# Antibody variants against a manganese transport regulator

The starting design is an antibody Fv with no reliable placement on its target, a manganese transport regulator. Every structure and effect described here comes from computational prediction of the interface, not from measurement.

Target sequence: MRTLRSKTVAVSATKEDYVRAIYLLQNSPKGATVTDIALRLGLRKSTVSERIKELVKDGLVTADPYADISLTKEGVFLGEKMTYKHRIIEVFLNDVLKVPKNKIHEEAERLEHAVSDDVIKRLAKFLEHPTSDPHGSDIPKIKKWN

Starting design: VH: QVQLQESGPGLVKPSETLSLTCTVSGFDIALLEWHWVRQAPGKGLEWLGVINIFRKTNYNTPFTSRLTISVDTSKNQFSLKLSSVTAADTAVYYCARSWTGPFSHWGQGTLVTVSS VL: EIVLTQSPDFQSVTPKEKVTITCRASQSVGKRLHWYQQKPDQSPKLLIKGASSLMSGIPSRFSGSGSGTDFTLTINSLEAEDAATYYCQQSDEPPWTFGQGTKLEIK

Predicted starting complex, target first:
């Protein structure tokens, strides 16, 4: 019996969720800490610590026991790309499908991990390249997708 | 290129129905949002209403009882009917297209005069 | 209904000067605020979408800024062809609304 691809995608999407959380938290006063990442993702600190080790191994994160967690160059690019996907999807949900503003974030989180780079680029073109999401947050500019 | 063109009578008698058609070329009317906007002589722009991709309409409050916007996809046209007109409805009427907010394309506008 | 109030209503301006037009919304519209130019006997022309995104083919002397309730259209080094009426428009919440307009004339 075939295992659902959504379960495999959800494991991959979990790594993307971590990178995006770190990307957004790096502008906070304290930076990206295990405690704040755990709070944002609704996870235990021990689970977050274990996943951070995997992200370091993957080359997406640098972490020092005495320093904040930070993104590598590849991690920053992935964080920007996921933020771009999230915010483009929010524009589609709100402006085209008329989903209320207070519901689009959750729906965009479900969709962003499943949408390919090619499809999101086509969607952005279809939307005539919006520069902000329905809440007024800027959509990052992605110059190169490779 | 996307083009919009208004057509219809330029003179309408009071209490009758003002009826206009917008013909769209270079784009399929089914995908975006289609608006009517008017401008009384020497005055500002007034949004009248929209028909969206789901064929749902939203009308500006003063017009909810008098305004009908509809689409004819076989002719790639949308239309406006404004009933019970008075001299206050004399204006240049524009059709316009929007997608994610702004009116990116406008017709040339057509003056409709309401007079006996 | 979101009311948009422009300032000034009218301005007479010498060529090459900087012009600033403001638009204030009665409640936050995020960045869903757009600017149009309308010359006499012409249809409106979209200049700037989403507060600050300049449309293709619009001269770089035009710029926009703001978010929330306060927005600005700037014309840096005004040209004679910029004599027109300028409108802001919000697309955050129906009914869609326009500001009352700002008429610019060239001295």
């Amino acid at each position: 019996m075939r295992t659902l691809r959504s379960k495999t995608v959800a494991v991959s999407a979990t790594k993307e969720d971590y990178v995006r959380a770190i990307y957004l938290l790096q502008n906070s006063p304290k930076g990206a800490t295990v405690t704040d990442i755990a709070l944002r993702l609704g996870l235990r600190k021990s689970t977050v610590s274990e996943r951070i080790k995997e992200l370091v191994k993957d080359g997406l994160v640098t972490a020092d026991p005495y320093a904040d967690i930070s993104l590598t160059k590849e991690g920053v690019f992935l964080g920007e790309k996921m933020t771009y996907k999230h915010r483009i999807i929010e524009v589609f949900l709100n402006d085209v499908l008329k989903v209320p503003k207070n519901k689009i974030h959750e729906e965009a989180e479900r969709l962003e991990h499943a949408v390919s780079d090619d499809v999101i680029k086509r969607l952005a073109k279809f939307l005539e390249h919006p520069t902000s999401d329905p809440h007024g947050s800027d959509i990052p500019k992605i110059k190169k997708w490779n | 290129q996307v083009q919009l063109q208004e057509s219809g009578p330029g003179l309408v008698k009071p209490s009758e129905t003002l009826s206009l058609t917008c013909t769209v070329s270079g784009f399929d009317i089914a995908l975006l949002e289609w608006h009517w906007v008017r401008q009384a002589p020497g005055k500002g722009l007034e949004w009248l209403g929209v028909i969206n991709i789901f064929r749902k309409t939203n009308y500006n409050t003063p017009f909810t009882s008098r305004l009908t916007i509809s689409v004819d996809t076989s002719k790639n046209q949308f239309s406006l009917k404004l009933s019970s007109v008075t001299a206050a409805d004399t204006a240049v009427y524009y059709c316009a297209r929007s997608w994610t907010g702004p009116f990116s394309h406008w017709g040339q506008g057509t003056l409709v005069t309401v007079s006996s | 209904e979101i009311v948009l109030t422009q300032s000034p209503d009218f301005q007479s301006v010498t060529p090459k000067e900087k012009v600033t037009i403001t638009c204030r919304a009665s409640q936050s519209v995020g960045k869903r605020l757009h600017w149009y130019q309308q010359k006499p006997d012409q249809s409106p022309k979209l200049l700037i979408k989403g507060a600050s995104s300049l449309m293709s083919g619009i001269p770089s002397r035009f710029s926009g800024s703001g978010s929330g309730t306060d927005f600005t259209l700037t014309i840096n080094s005004l040209e004679a062809e910029d004599a027109a009426t300028y409108y802001c428009q919000q697309s955050d919440e129906p009914p869609w609304t326009f500001g009352q307009g700002t008429k610019l004339e060239i001295k």

Numbering runs sequentially along each chain, not by an antibody scheme.

## Heavy-chain p.Glu33Ser; light-chain p.Gly50Arg and p.Asp92Asn

In predicted binding, this variant underperforms the start, our initial working design. The swaps remove acids from CDR-H1 and CDR-L3 and add a positive charge to CDR-L2. Neither design docks convincingly, so contacts cannot explain the difference.

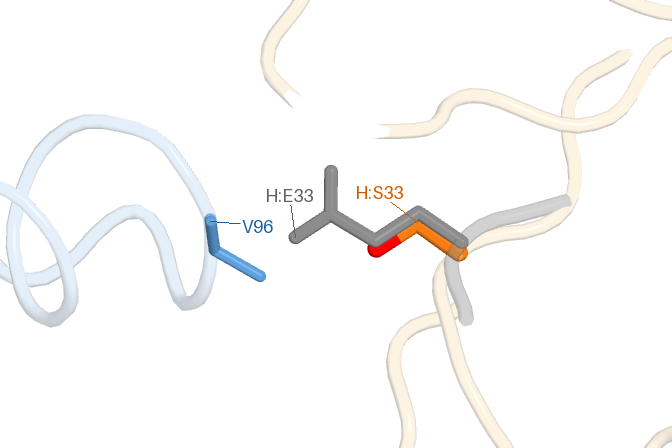
Heavy-chain p.Glu33Ser with target Val96, the old binder overlaid on the new pose (old side chain gray, new orange, target blue). Each close-up shows one of several predicted models, with close polar atoms joined by dashes; the text counts only contacts that most of the models share.

## Heavy-chain p.Arg97Gly; light-chain p.Gly50Arg and p.Asp92Glu

These swaps are expected to lower affinity. CDR-H3 loses an arginine, CDR-L2 gains one, and the CDR-L3 acid lengthens, but the placement stays too uncertain to interpret.

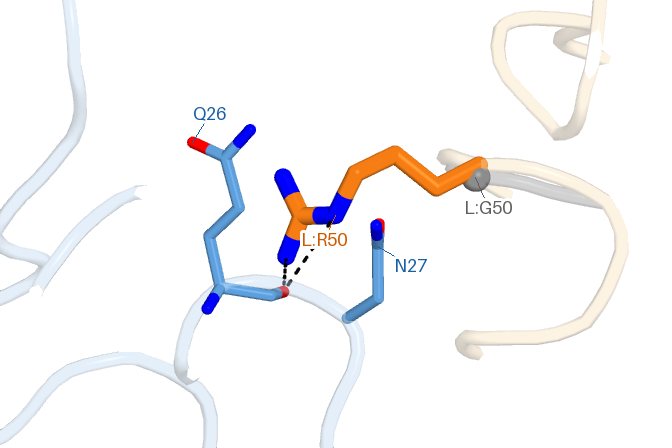
Light-chain p.Gly50Arg with target Gln26 and Asn27, the old binder overlaid on the new pose.

## Light-chain p.Asp92Pro

This design is predicted to bind less tightly than the working design. Proline removes a charge and constrains the CDR-L3 backbone; either might matter, but there is no dependable pose to check.

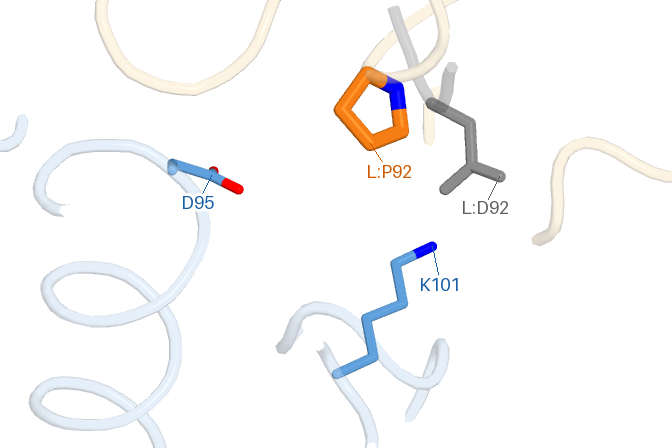
Light-chain p.Asp92Pro with target Asp95 and Lys101.

## Heavy-chain p.Glu33Arg and p.Thr100Val; light-chain p.Lys31Tyr

This combination appears to impair modelled binding. It reverses a CDR-H1 charge, removes a CDR-H3 hydroxyl and trades a CDR-L1 lysine for an aromatic ring. The docking remains unresolved.

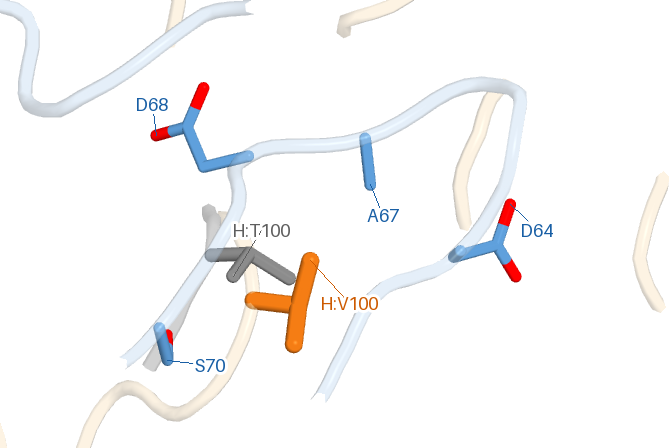
Heavy-chain p.Thr100Val with target Asp64, Ala67, Asp68 and Ser70, the old binder overlaid on the new pose.

## Light-chain p.Lys31Leu

As a result of this swap, predicted affinity is lost. CDR-L1 may need its positive charge here, which tyrosine also removed, though no trustworthy contacts support that inference at this point.

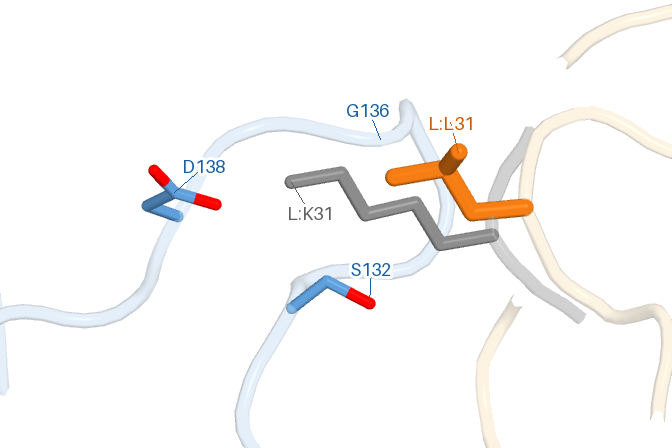
Light-chain p.Lys31Leu with target Ser132, Gly136 and Asp138.

## Light-chain p.Gly30Ala

This variant's affinity is estimated to be higher than the start's, and it becomes the working design. The Fv now settles into a defined pose, with the new CDR-L1 alanine against target His135. The methyl group plausibly offers the histidine a small packing surface while steadying a loop that glycine leaves flexible.

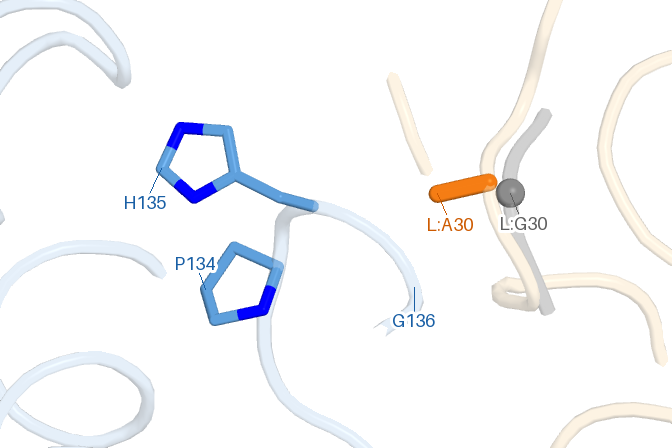
Light-chain p.Gly30Ala with target Pro134, His135 and Gly136.

## Heavy-chain p.Asn52Gly and p.Phe54Met; light-chain p.Ala30Val

In computed binding, this variant underperforms the working design. Beforehand, heavy-chain Asn52 grazes target Lys98, heavy-chain Phe54 rests on target Leu97, and light-chain Ala30 meets target His135. Afterwards, the pose is uncertain again. A looser CDR-H2 without its ring could be responsible, but no swap is isolated.

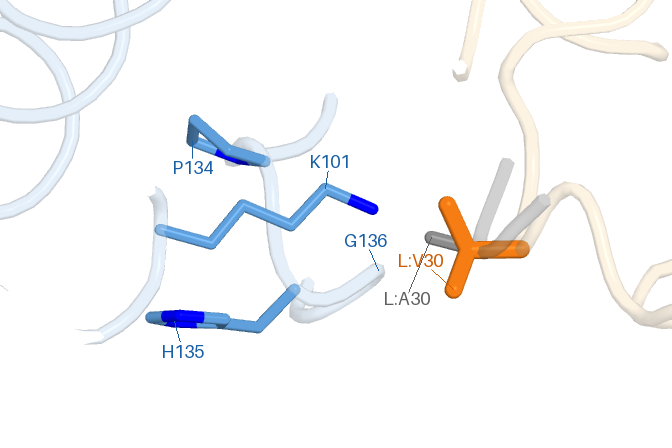
Light-chain p.Ala30Val with target Lys101, Pro134, His135 and Gly136.

## Heavy-chain p.Ala30Gly and p.Trp99Val; light-chain p.Ala30Val

Together these swaps are expected to raise affinity, and all carry forward. In CDR-H3, Trp99 covers target Val96, Phe126, Leu127 and Glu128 and hydrogen-bonds to the Phe126 backbone; valine keeps only Leu127 and Glu128. However, heavy-chain Leu32 now reaches target Phe126, and heavy-chain Ser104 hydrogen-bonds to target Glu128, which may compensate.

Heavy-chain position 30 makes no lasting contact either way. Light-chain Val30 stays against target His135, so valine there is compatible with a defined pose.

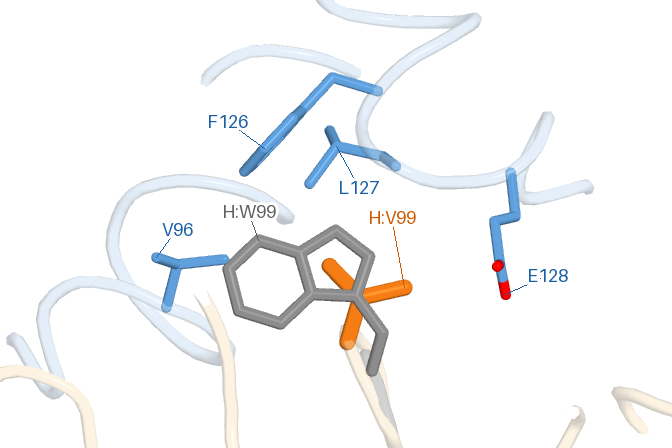
Heavy-chain p.Trp99Val with target Val96, Phe126, Leu127 and Glu128.

## Heavy-chain p.Ile53Tyr and p.Phe54Leu; light-chain p.Val30Ala

This design is predicted to bind less tightly than the working design. In CDR-H2, Tyr53 presses against target Val96, where isoleucine only brushes Val96 and Leu97, but heavy-chain Leu54 loses the phenylalanine's hold on Leu97. Light-chain position 30 keeps target His135. The missing ring is a plausible cause, since leucine has less reach.

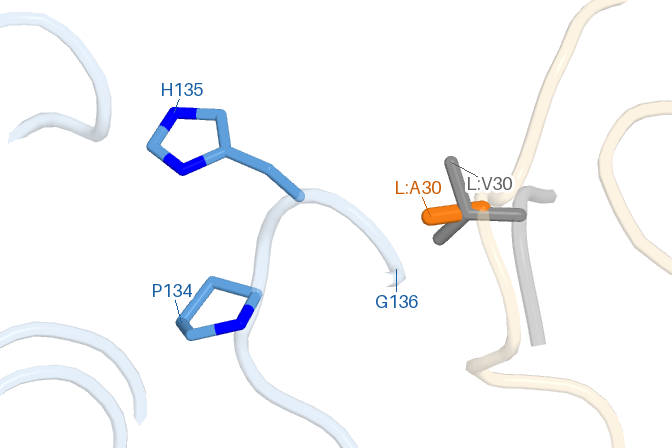
Light-chain p.Val30Ala with target Pro134, His135 and Gly136.

## Heavy-chain p.Leu32Tyr and p.Val99Trp; light-chain p.Val30Ala

These swaps appear to improve modelled binding, giving a new working design. Heavy-chain Trp99 again spans target Val96, Phe126, Leu127 and Glu128 and bonds to the Phe126 backbone, its broad indole suiting this largely hydrophobic patch. Heavy-chain Thr100 gains a hydrogen bond to the target Leu127 backbone.

In CDR-H1, Tyr32 gives up leucine's contact with target Phe126 and only skims Glu128, which loses its bond to heavy-chain Ser104. Light-chain Ala30 retains target His135. The tryptophan cannot take sole credit, particularly as its earlier removal also accompanied a predicted gain.

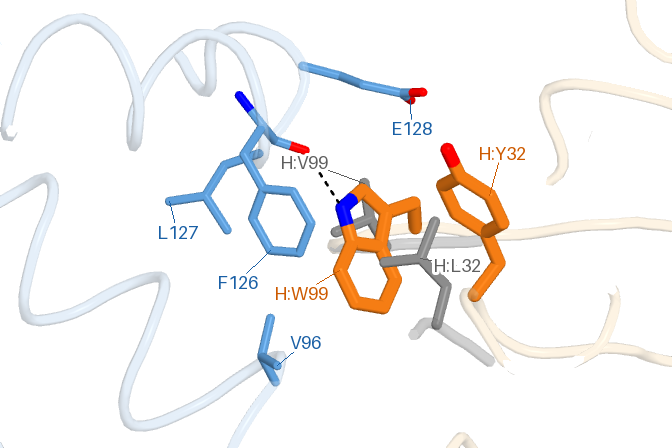
Heavy-chain p.Val99Trp and p.Leu32Tyr with target Val96, Phe126, Leu127 and Glu128.

## Heavy-chain p.Leu31Tyr, p.Phe54Ile and p.Arg97Lys

With these swaps, predicted affinity falls. Each heavy-chain position loses its target partner: Leu31 its packing with Phe126, Phe54 its packing with Leu97, and Arg97 its salt bridge to Glu128. Lysine keeps the charge, so that bridge may require arginine's reach and geometry. Heavy-chain Thr100 also leaves target Val91 and Leu127, and light-chain Lys49 loses its bond to the target Glu128 backbone.

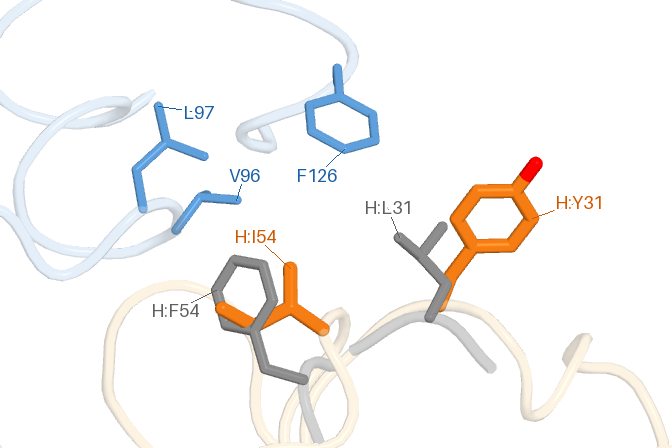
Heavy-chain p.Phe54Ile and p.Leu31Tyr with target Val96, Leu97 and Phe126.

## Heavy-chain p.Arg55Lys

This variant's affinity is estimated to be close to that of the working design, which stays unchanged. Neither side chain engages the target steadily from this CDR-H2 position, and the charge is conserved.

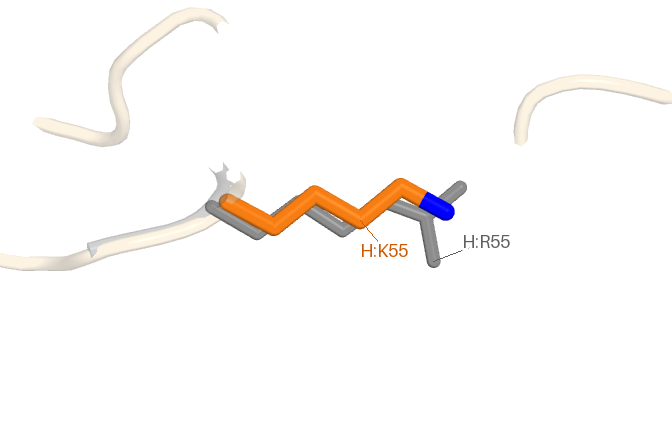
Heavy-chain p.Arg55Lys, with no target residue near enough to draw.

## Heavy-chain p.Thr100Asn

In predicted binding, this variant underperforms the working design by a wide margin. The CDR-H3 threonine nestles against target Val91, Asp95 and Leu127 and hydrogen-bonds to the Leu127 backbone; asparagine retains only Asp95. The site seems to suit threonine's compact pairing of methyl and hydroxyl, whereas an amide offers little to its hydrophobic neighbors.

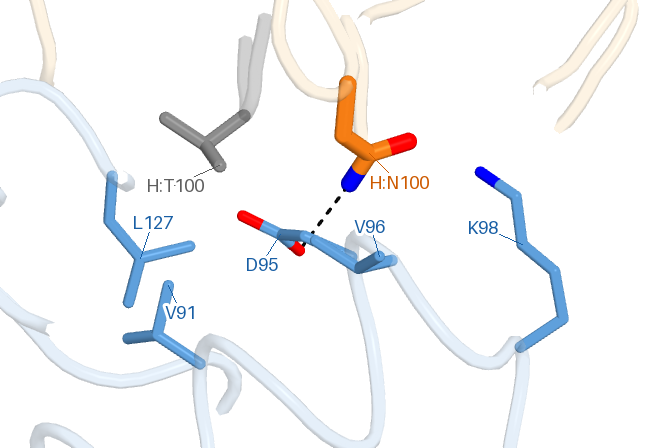
Heavy-chain p.Thr100Asn with target Val91, Asp95, Val96, Lys98 and Leu127.

## Heavy-chain p.Phe54Trp and p.Arg97Ser; light-chain p.Asp92Asn

These swaps are expected to lower affinity sharply. Heavy-chain Trp54 keeps target Leu97 and adds a hydrogen bond to the Val96 backbone. But heavy-chain Ser97 loses the salt bridge to target Glu128, and light-chain Asn92 reduces the bridge to target Lys101 to a hydrogen bond. Heavy-chain Thr100 also slips off target Val91. The lost charge pairs probably outweigh anything the larger ring adds.

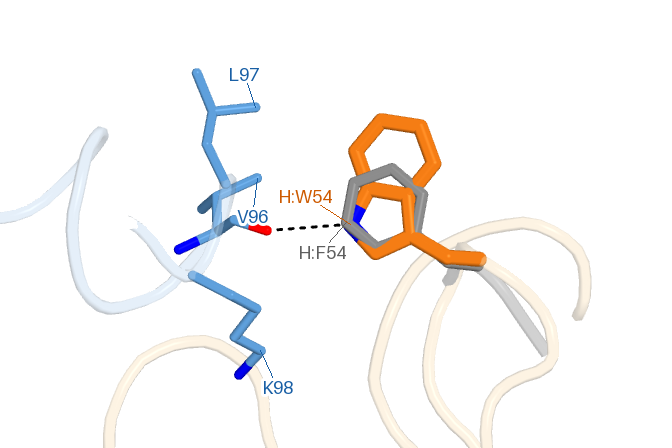
Heavy-chain p.Phe54Trp with target Val96, Leu97 and Lys98.

## Light-chain p.Ser53His

This design is predicted to bind about as tightly as the working design and is not kept. In CDR-L2, histidine lies against target Thr131, which serine only grazes, and light-chain Lys49 gains a hydrogen bond to the target His129 backbone. The contacts do not explain why no gain follows.

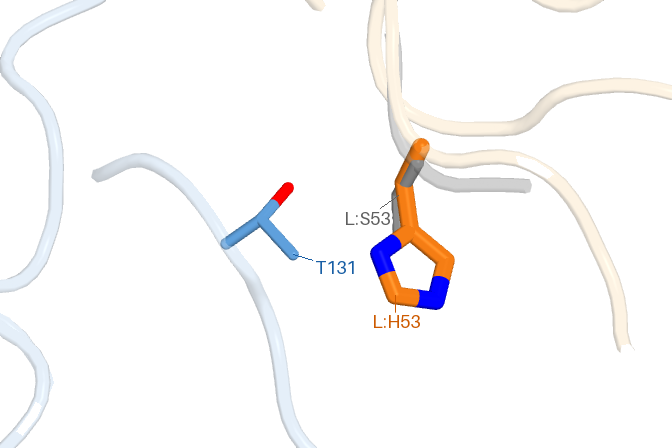
Light-chain p.Ser53His with target Thr131.

## Light-chain p.Ala30Tyr

This swap appears to have no appreciable effect on modelled binding, so alanine stays. Tyrosine keeps target His135 and also reaches Lys101, suggesting that there is room for bulk here but that a methyl suffices.

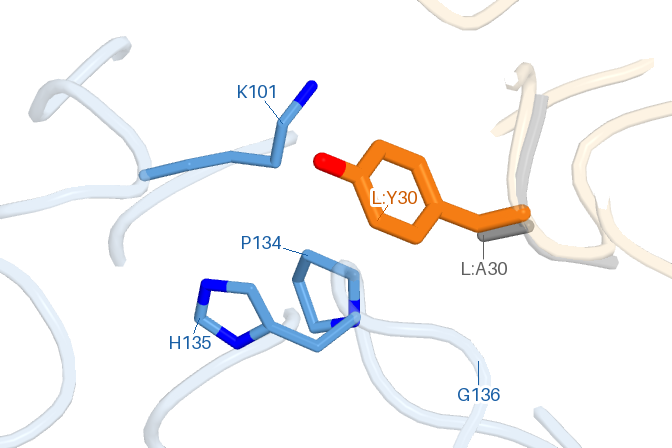
Light-chain p.Ala30Tyr with target Lys101, Pro134, His135 and Gly136.

## Heavy-chain p.Phe54Met and p.Thr100Phe; light-chain p.Ser53Gln

As a result of these swaps, much predicted affinity is lost. Heavy-chain Met54 leaves target Leu97 and merely brushes Val96. Heavy-chain Phe100 contacts target Asp95, Val96 and Leu127 but forfeits Val91 and the backbone hydrogen bond. Its ring may crowd heavy-chain Trp99, which loses target Val96. Light-chain Lys49 loses its bond to the target Glu128 backbone, while light-chain Gln53, like serine, hardly meets target Thr131.

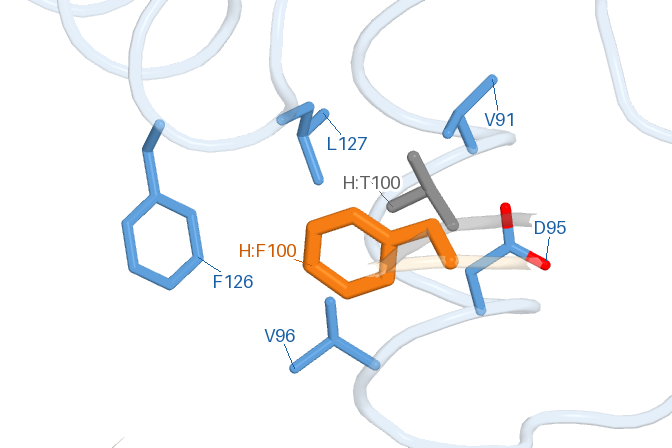
Heavy-chain p.Thr100Phe with target Val91, Asp95, Val96, Phe126 and Leu127.

## Heavy-chain p.Ala30Gly and p.Leu32Tyr with light-chain p.Gly30Ala

These are the net swaps in the best design overall, the one formed when heavy-chain Tyr32 arrives and Trp99 returns. It is predicted to bind far better than the start, with moderate confidence in its interface.

Final design: VH: QVQLQESGPGLVKPSETLSLTCTVSGFDIGLYEWHWVRQAPGKGLEWLGVINIFRKTNYNTPFTSRLTISVDTSKNQFSLKLSSVTAADTAVYYCARSWTGPFSHWGQGTLVTVSS VL: EIVLTQSPDFQSVTPKEKVTITCRASQSVAKRLHWYQQKPDQSPKLLIKGASSLMSGIPSRFSGSGSGTDFTLTINSLEAEDAATYYCQQSDEPPWTFGQGTKLEIK

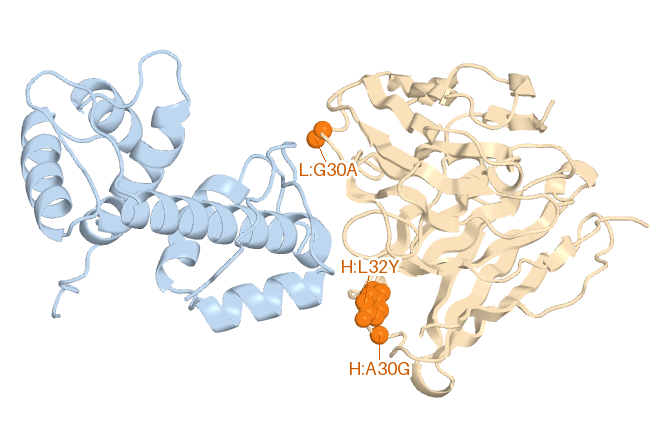
The final complex, target pale blue and binder pale orange, with side chains that differ from the start as orange spheres.

The predictions favor a hydrophobic center built by the heavy chain: Leu31 on target Phe126, an aromatic ring at position 54 on target Leu97, and Trp99 across target Val96, Phe126 and Leu127, although valine serves there in another background. Compact heavy-chain Thr100, beside target Val91 and Leu127, has the strongest support from a lone swap.

Around this center they favor complementary charges. Heavy-chain Glu33 and Arg97 pair with target Lys98 and Glu128, while light-chain Lys31, Arg32 and Asp92 pair with target Asp138, Asp95 and Lys101, respectively. Light-chain framework Lys49 holds the target Glu128 backbone, and light-chain position 30 benefits from at least a methyl against target His135.

The predictions argue against glycine at light-chain position 30 and an amide at heavy-chain position 100. Mostly from combined swaps, they also disfavor a bulky ring at heavy-chain 100, a nonaromatic residue at heavy-chain 54, and breaking the salt bridges.